User: The target is a cupin domain-containing protein from the Terrabacteria group, and the binder is a nanobody.

Target: MGHQVGQQQRLIETPTVRVTRWTLPSGHGTGRHRHEHDYVVVPMTGGTLNVIDASGESTTMQQVAGEPYAGSAGVEHDVVGADSSNVVFIEVELLMR

Starting design: QVQLQESGGGLVQPGGSLRLSCAASGRTFSGEGMSWFRQAPGKEREFVAVAVSSRGPRFYADSVQGRFTVSRDDAKNTVYLQMNSLKPEDTAVYYCAITENVFPHFRPDYWGQGTQVTVSA

Structure prediction before any mutation:
């Protein structure tokens, strides 16, 4: 998927947790990636994102500011901003062995 | 004894609207996803939408994004699907499901019996 990559900023990293802020303008994505760890996402702004999985299938996610969701390790996807405003969320990875 | 009962299906003209409801019983499901799937004749059952929690994120198949809205009321143990701007391609049996509350798969654990939605002139 040839789109621009949004901004990622590492906020916290310890042996057990890694916290990253993502800022995704419309059409900007995380880039295709595979999660190595279970994680929680905490939306900051809320907004609409397109999720493209490893097979190229697409779904739409509508985040709600302050309302988290859990994600599982082993999933490969690209997440792309699809809102008129920047979509900002915090991703908390659980670095359990 | 978990049971899911869908209602609200019917015959509607293209461009019309329907609202589906699904009442769950047996226990509460506040930690689980409540979702909608559909199956058109001759096709496999496909994901439509999931409500992660009463206020949490919503996920939609791209084919229904902007036209369908999923919501839930945990006090009533009920999930809803508001379907607007219906097209003949939306004709299917619609099933509600209780699913794992983990993105991206939201694996179904329990299914309802289904309600028919038919969109035709």
């Amino acid at each position: 998927m040839g789109h621009q990559v949004g901004q990622q900023q590492r906020l916290i990293e310890t042996p057990t947790v890694r916290v990253t802020r993502w800022t995704l303008p419309s059409g900007h994505g995380t880039g295709r990636h595979r999660h190595e760890h279970d994680y929680v996402v905490v939306p900051m702004t809320g907004g609409t994102l397109n999720v493209i999985d490893a097979s190229g299938e697409s779904t739409t996610m509508q985040q709600v500011a302050g309302e988290p969701y859990a994600g599982s390790a082993g999933v490969e996807h690209d997440v792309v901003g699809a809102d008129s405003s920047n979509v900002v969320f915090i991703e908390v990875e659980l670095l359990m062995r | 004894q978990v049971q899911l009962q869908e209602s609200g299906g019917g015959l509607v003209q293209p461009g019309g609207s329907l609202r589906l409801s699904c009442a769950a019983s047996g226990r509460t499901f506040s930690g689980e996803g409540m979702s909608w799937f559909r199956q058109a004749p001759g096709k496999e059952r496909e994901f439509v939408a999931v409500a992660v929690s009463s206020r949490g994120p919503r996920f939609y198949a791209d084919s229904v994004q902007g036209r369908f809205t999923v919501s839930r009321d945990d006090a009533k143990n009920t999930v809803y699907l508001q379907m607007n701007s219906l097209k003949p391609e939306d004709t299917a049996v619609y099933y509600c499901a209780i699913t794992e509350n983990v993105f991206p798969h939201f694996r179904p654990d329990y299914w309802g019996q289904g309600t028919q939605v038919t969109v035709s002139a």

How does this design sit on the target?

Model: Structures and binding effects here are model predictions, so experiments could show something different. Numbering runs sequentially along each chain.

In the binder's CDR2, Arg55 forms a salt bridge with target Glu67, Pro57 rests against target Glu67 and Tyr69, and Phe59 covers target Met61. Binder Arg58 and Tyr60 pair backbones with target Gln62 and Thr60, while framework Asp62 and Gln65 add hydrogen bonds. In CDR3, Phe103 nestles among target Val51, Met61, Tyr69 and His77, flanked by binder Val102 and Pro104.

User: Indicate whether R55K, R58H and P104S raise, lower or preserve binding.

Model: They lower predicted binding sharply. Binder Lys55 touches target Glu67 without the salt bridge, His58 keeps the backbone bond, and Ser104 gives up proline's contact with target Val75. The binder also shifts. Lost charge pairing and nonpolar contact may both contribute.

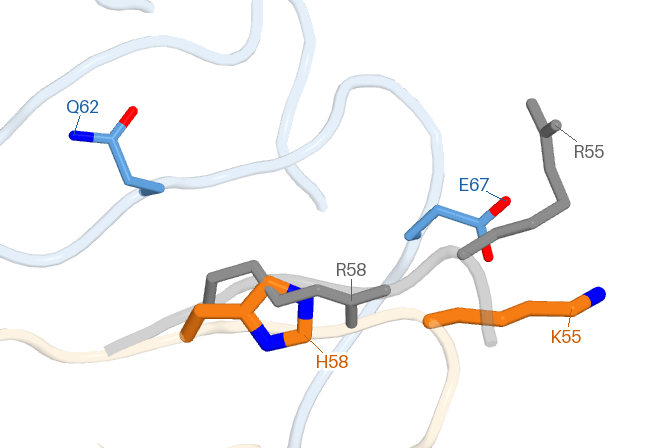
R58H and R55K beside target Gln62 and Glu67, with old side chains gray, new ones orange and target residues blue. Each close-up shows one of several predicted models, with close polar atoms joined by dashes; the text follows the consensus of the predictions, so the two can differ.

User: After P57M, R58D and F103Y, how well does the starting design bind?

Model: Probably far less well. The changes affect two packing residues and reverse a charge beside target Gln62. No reliable placement emerges, so contacts cannot show which is responsible.

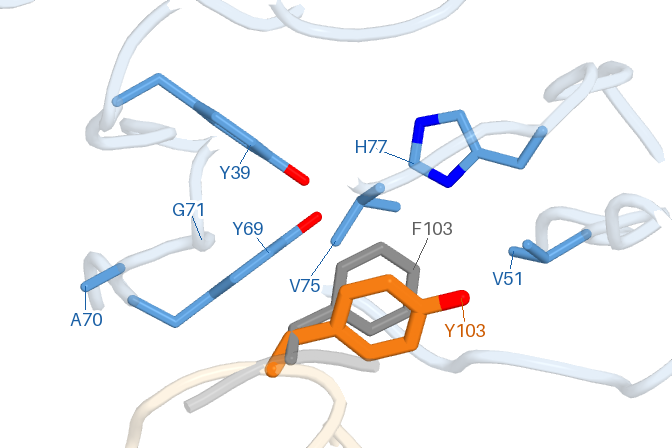
F103Y among target Val51, Tyr69 and His77.

User: Do G56L, P57I and F103G hurt binding?

Model: Yes, predicted binding suffers greatly, and the variant's placement is uncertain. Glycine removes the binder's ring from between target Val51, Tyr69 and His77, while the other changes may reshape CDR2.

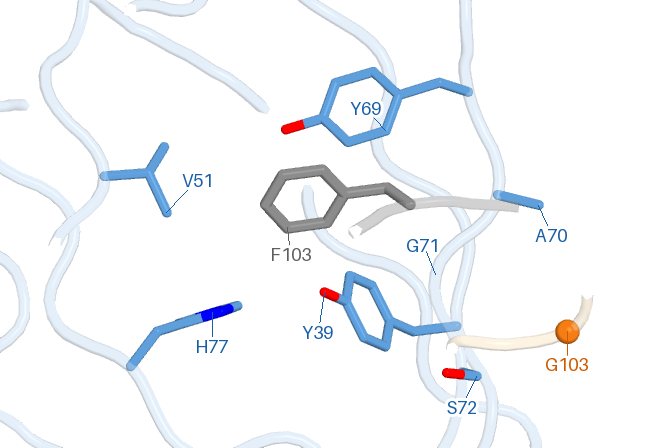
F103G overlaid on the earlier pose, near target Val51, Tyr69 and His77.

User: Do R55H, F59M and N101L raise, lower or preserve binding?

Model: They are predicted to lower it. Binder His55, usually uncharged, loses the salt bridge to target Glu67, a plausible cost. Binder Met59 still meets target Met61, and position 101 loses only a faint contact with target Ala70.

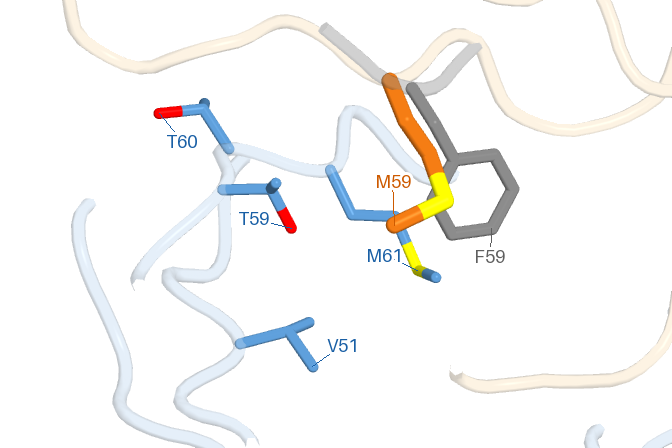
F59M beside target Thr59 and Met61.

User: How well does it bind after G56T and F59Y?

Model: Probably much less well, with no dependable pose. Binder Gly56 grazed target Val64 and Glu67, and Phe59 lay against target Met61. A branched side chain or an added hydroxyl may fit poorly there.

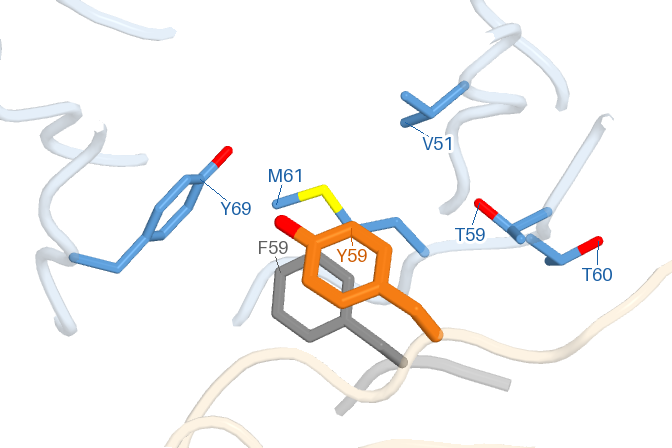
F59Y near target Val51, Met61 and Tyr69.

User: Do V52P and F103Y hurt binding?

Model: No, they are predicted to help, and this variant becomes the current lead. Binder Tyr103 retains the backbone bonds to target Ala70 and Ser72, trades target Met61 for Val75, and adds a hydrogen bond to target His77. Binder Pro57 now reaches target Met61.

A hydroxyl-bearing ring seems suited to this nonpolar patch edged by histidine. Binder position 52 has no lasting contact before or after, but proline could help shape CDR2, so the credit belongs to the pair.

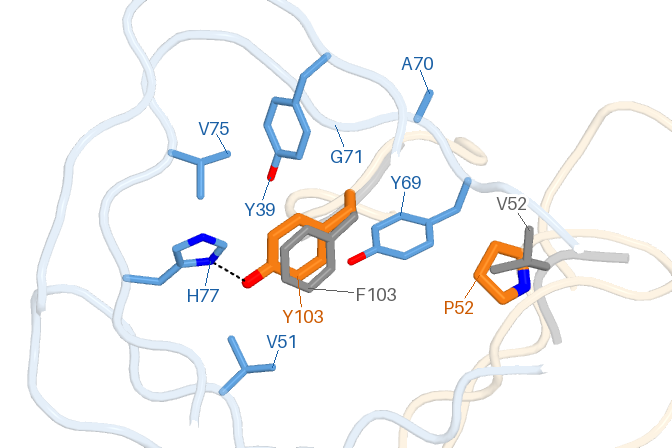
F103Y and V52P, with target Tyr69, Val75 and His77.

User: Indicate whether R58K, P104L and D109L raise, lower or preserve binding.

Model: They raise predicted binding, and all three join the current lead. Binder Leu104 lies against target Val51 and Asp53, whereas proline met target Val75, so its longer nonpolar reach may help. Binder Lys58 keeps the backbone bond, and position 109 stays off the interface.

Elsewhere, the binder gains contacts with target Thr59 and Thr48, while its Val102 leaves target Gly71 and Ser72 and its Tyr103 leaves target Tyr69.

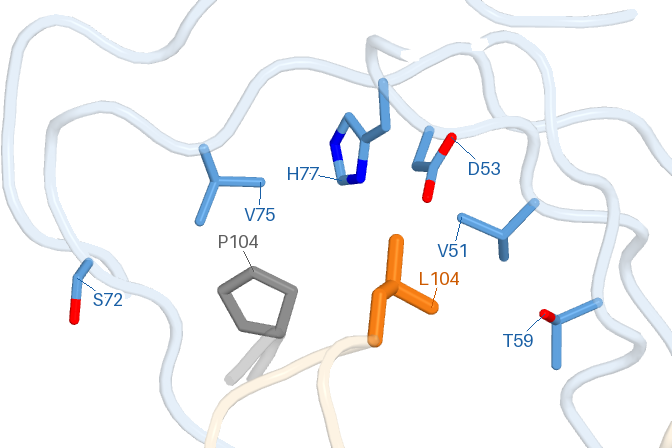
P104L near target Val51, Asp53 and Val75.

User: After R55K, K58R and F59H, how well does the current lead bind?

Model: Probably far less well, and no clear pose forms. Arginine at binder position 58 worked earlier, so suspicion falls on altering the salt bridge to target Glu67 or putting a more polar ring against target Met61.

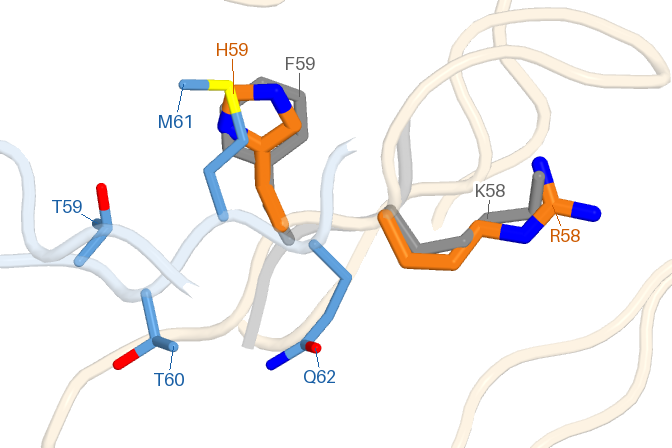
F59H and K58R beside target Thr59, Met61 and Gln62.

User: Do G56L, F59W and Y103L hurt binding?

Model: Yes, severely in the prediction, which cannot place the variant reliably. Leucine cannot supply binder Tyr103's hydrogen bond to target His77, and the bulkier CDR2 residues may crowd the surface around target Met61 and Glu67.

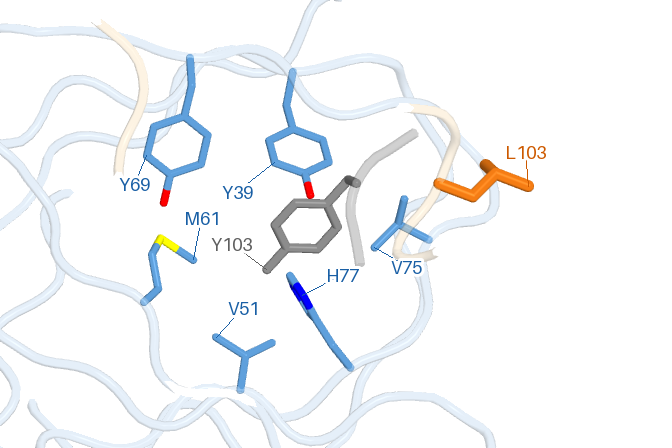
Y103L overlaid on the earlier pose, near target Val75 and His77.

User: Do E32Y, E100P and H105N raise, lower or preserve binding?

Model: They roughly preserve predicted binding, so the current lead stays. Binder positions 32 and 100 make no sustained target contact either way, and Asn105 loses only histidine's light touch on target Asp53. Binder Tyr103 regains target Tyr69, while the added contacts with target Thr59 and Thr48 lapse.

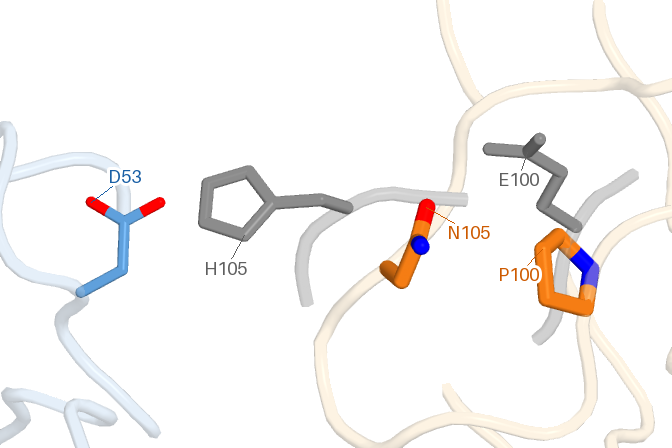
H105N and E100P, with target Asp53.

User: How well does it bind after P57T and L104G?

Model: Probably much less well, with its placement unresolved. Binder Pro57 rested on target Met61 and Tyr69, and Leu104 on target Val51 and Asp53. The changes likely strip nonpolar surface and loosen both loops.

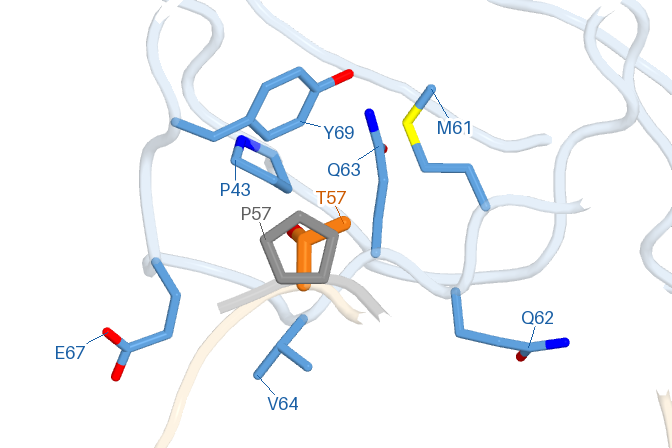
P57T among target Met61, Glu67 and Tyr69.

User: Do K58R, E100P and H105N hurt binding?

Model: No, they are expected to help, and this variant becomes the current lead. Binder Arg58 keeps lysine's backbone bond to target Gln62, while the binder's Pro100 and Asn105 make no lasting contact. Other contacts shift just as in the E32Y, E100P and H105N variant, so they do not explain the gain. That comparison points to restoring binder Arg58, keeping Glu32, or both.

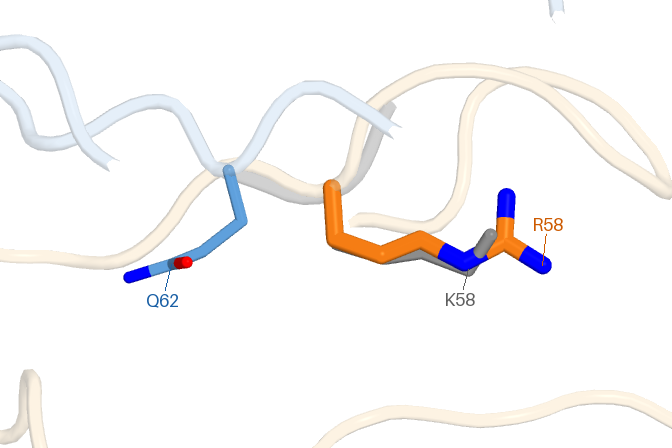
K58R beside target Gln62.

User: Indicate whether Y103F, L104P and L109K raise, lower or preserve binding.

Model: They lower predicted binding greatly. Binder Phe103 loses the hydrogen bond to target His77, Pro104 meets target Val75 instead of Val51, and Lys109 remains out of contact. The original contacts along target Ala70 to Ser72 return but apparently cannot compensate. This supports the tyrosine and leucine pair, though the added charge could also matter.

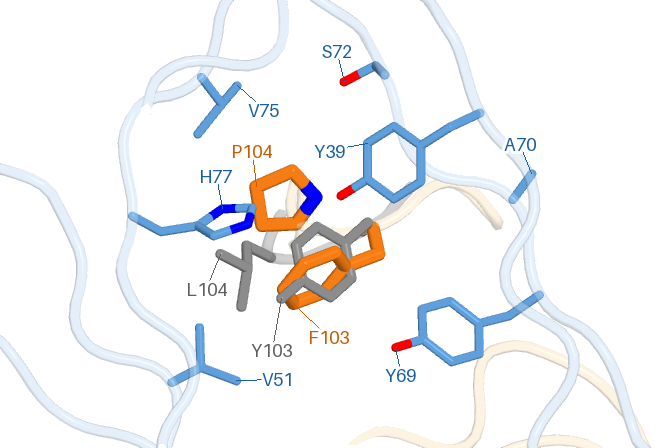
Y103F and L104P near target Val51, Val75 and His77.

User: After G56R, F59Y and Y103F, how well does the current lead bind?

Model: Probably far less well, with no trustworthy pose. The binder loses the hydroxyl suited to target His77, gains one near nonpolar target Met61, and puts a large side chain where glycine skimmed target Val64, Glu67 and Pro68. Any of these could contribute.

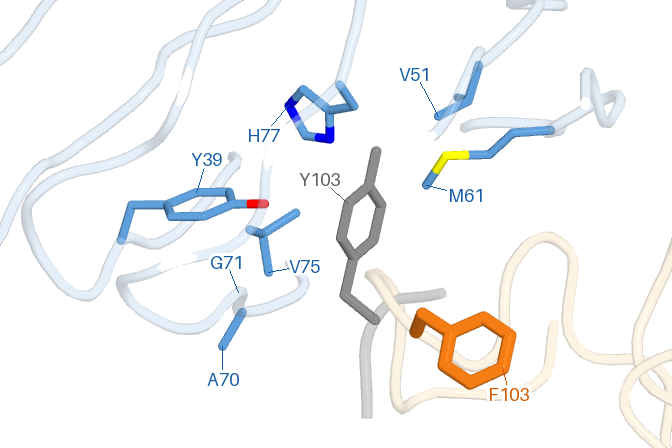
Y103F among target Val51, Val75 and His77.

User: Do R55Y and F106Q hurt binding?

Model: Yes, the predicted loss is large. Binder Tyr55 touches target Glu67 but cannot form the salt bridge, and Gln106 loses a glancing contact with target Thr59. Binder Gly56 gains a backbone hydrogen bond to target Glu67, yet binder Tyr103 lets go of target Val75 and His77, suggesting that both loops are disturbed.

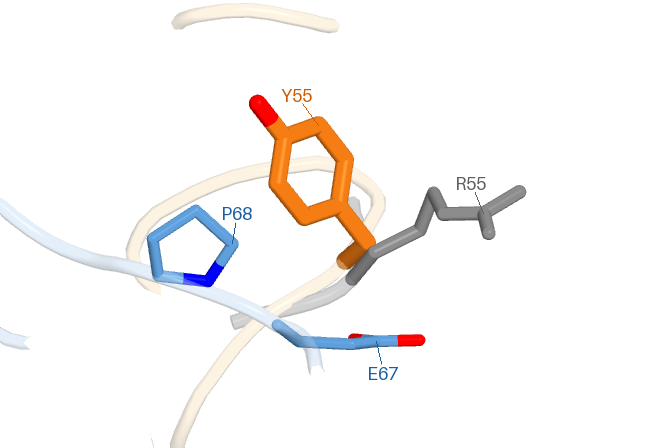
R55Y beside target Glu67 and Pro68.

User: Do R55Y and G56T raise, lower or preserve binding?

Model: They lower predicted binding steeply, leaving the pose uncertain. The binder loses the charge that paired with target Glu67, and threonine may restrict a turn that glycine allowed.

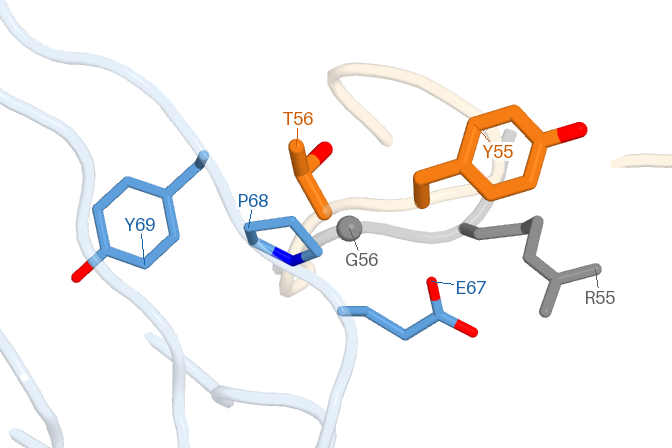
R55Y and G56T overlaid on the earlier pose, near target Glu67, Pro68 and Tyr69.

User: Which design is best overall?

Model: The current lead, carrying V52P, E100P, F103Y, P104L, H105N and D109L, is predicted to bind far better than the start, with a confidently modelled interface.

Final design: QVQLQESGGGLVQPGGSLRLSCAASGRTFSGEGMSWFRQAPGKEREFVAVAPSSRGPRFYADSVQGRFTVSRDDAKNTVYLQMNSLKPEDTAVYYCAITPNVYLNFRPLYWGQGTQVTVSA

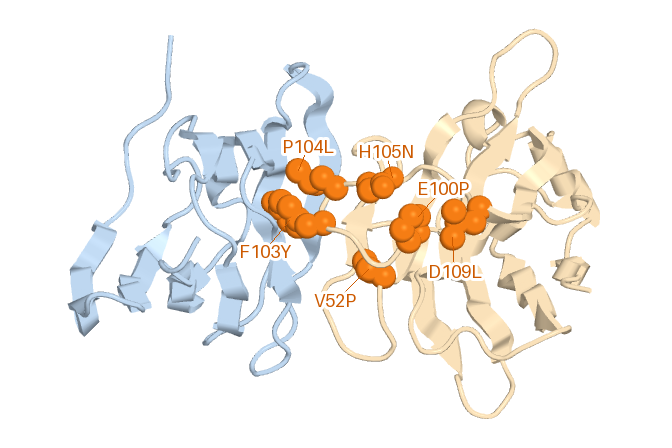
The final complex, with the target pale blue, the binder pale orange and side chains that differ from the start as orange spheres.

User: What does this target want from a binder?

Model: In CDR2, the predictions favor Arg55 for a salt bridge to target Glu67, a small Gly56, and nonpolar Pro57 and Phe59 around target Met61. Binder Arg58 and Tyr60 supply backbone pairing, and Asp62 hydrogen-bonds to target Ser58 and Thr60. In CDR3, they favor Tyr103, whose ring meets target Tyr69 and Val75 while it hydrogen-bonds to target His77, and nonpolar Leu104 against target Val51.

They disfavor replacing binder Arg55, even with lysine, enlarging Gly56, substituting Pro57 or Phe59, and removing the ring at 103 or the nonpolar side chain at 104. Every variant combines changes, so these preferences for single positions remain inferences.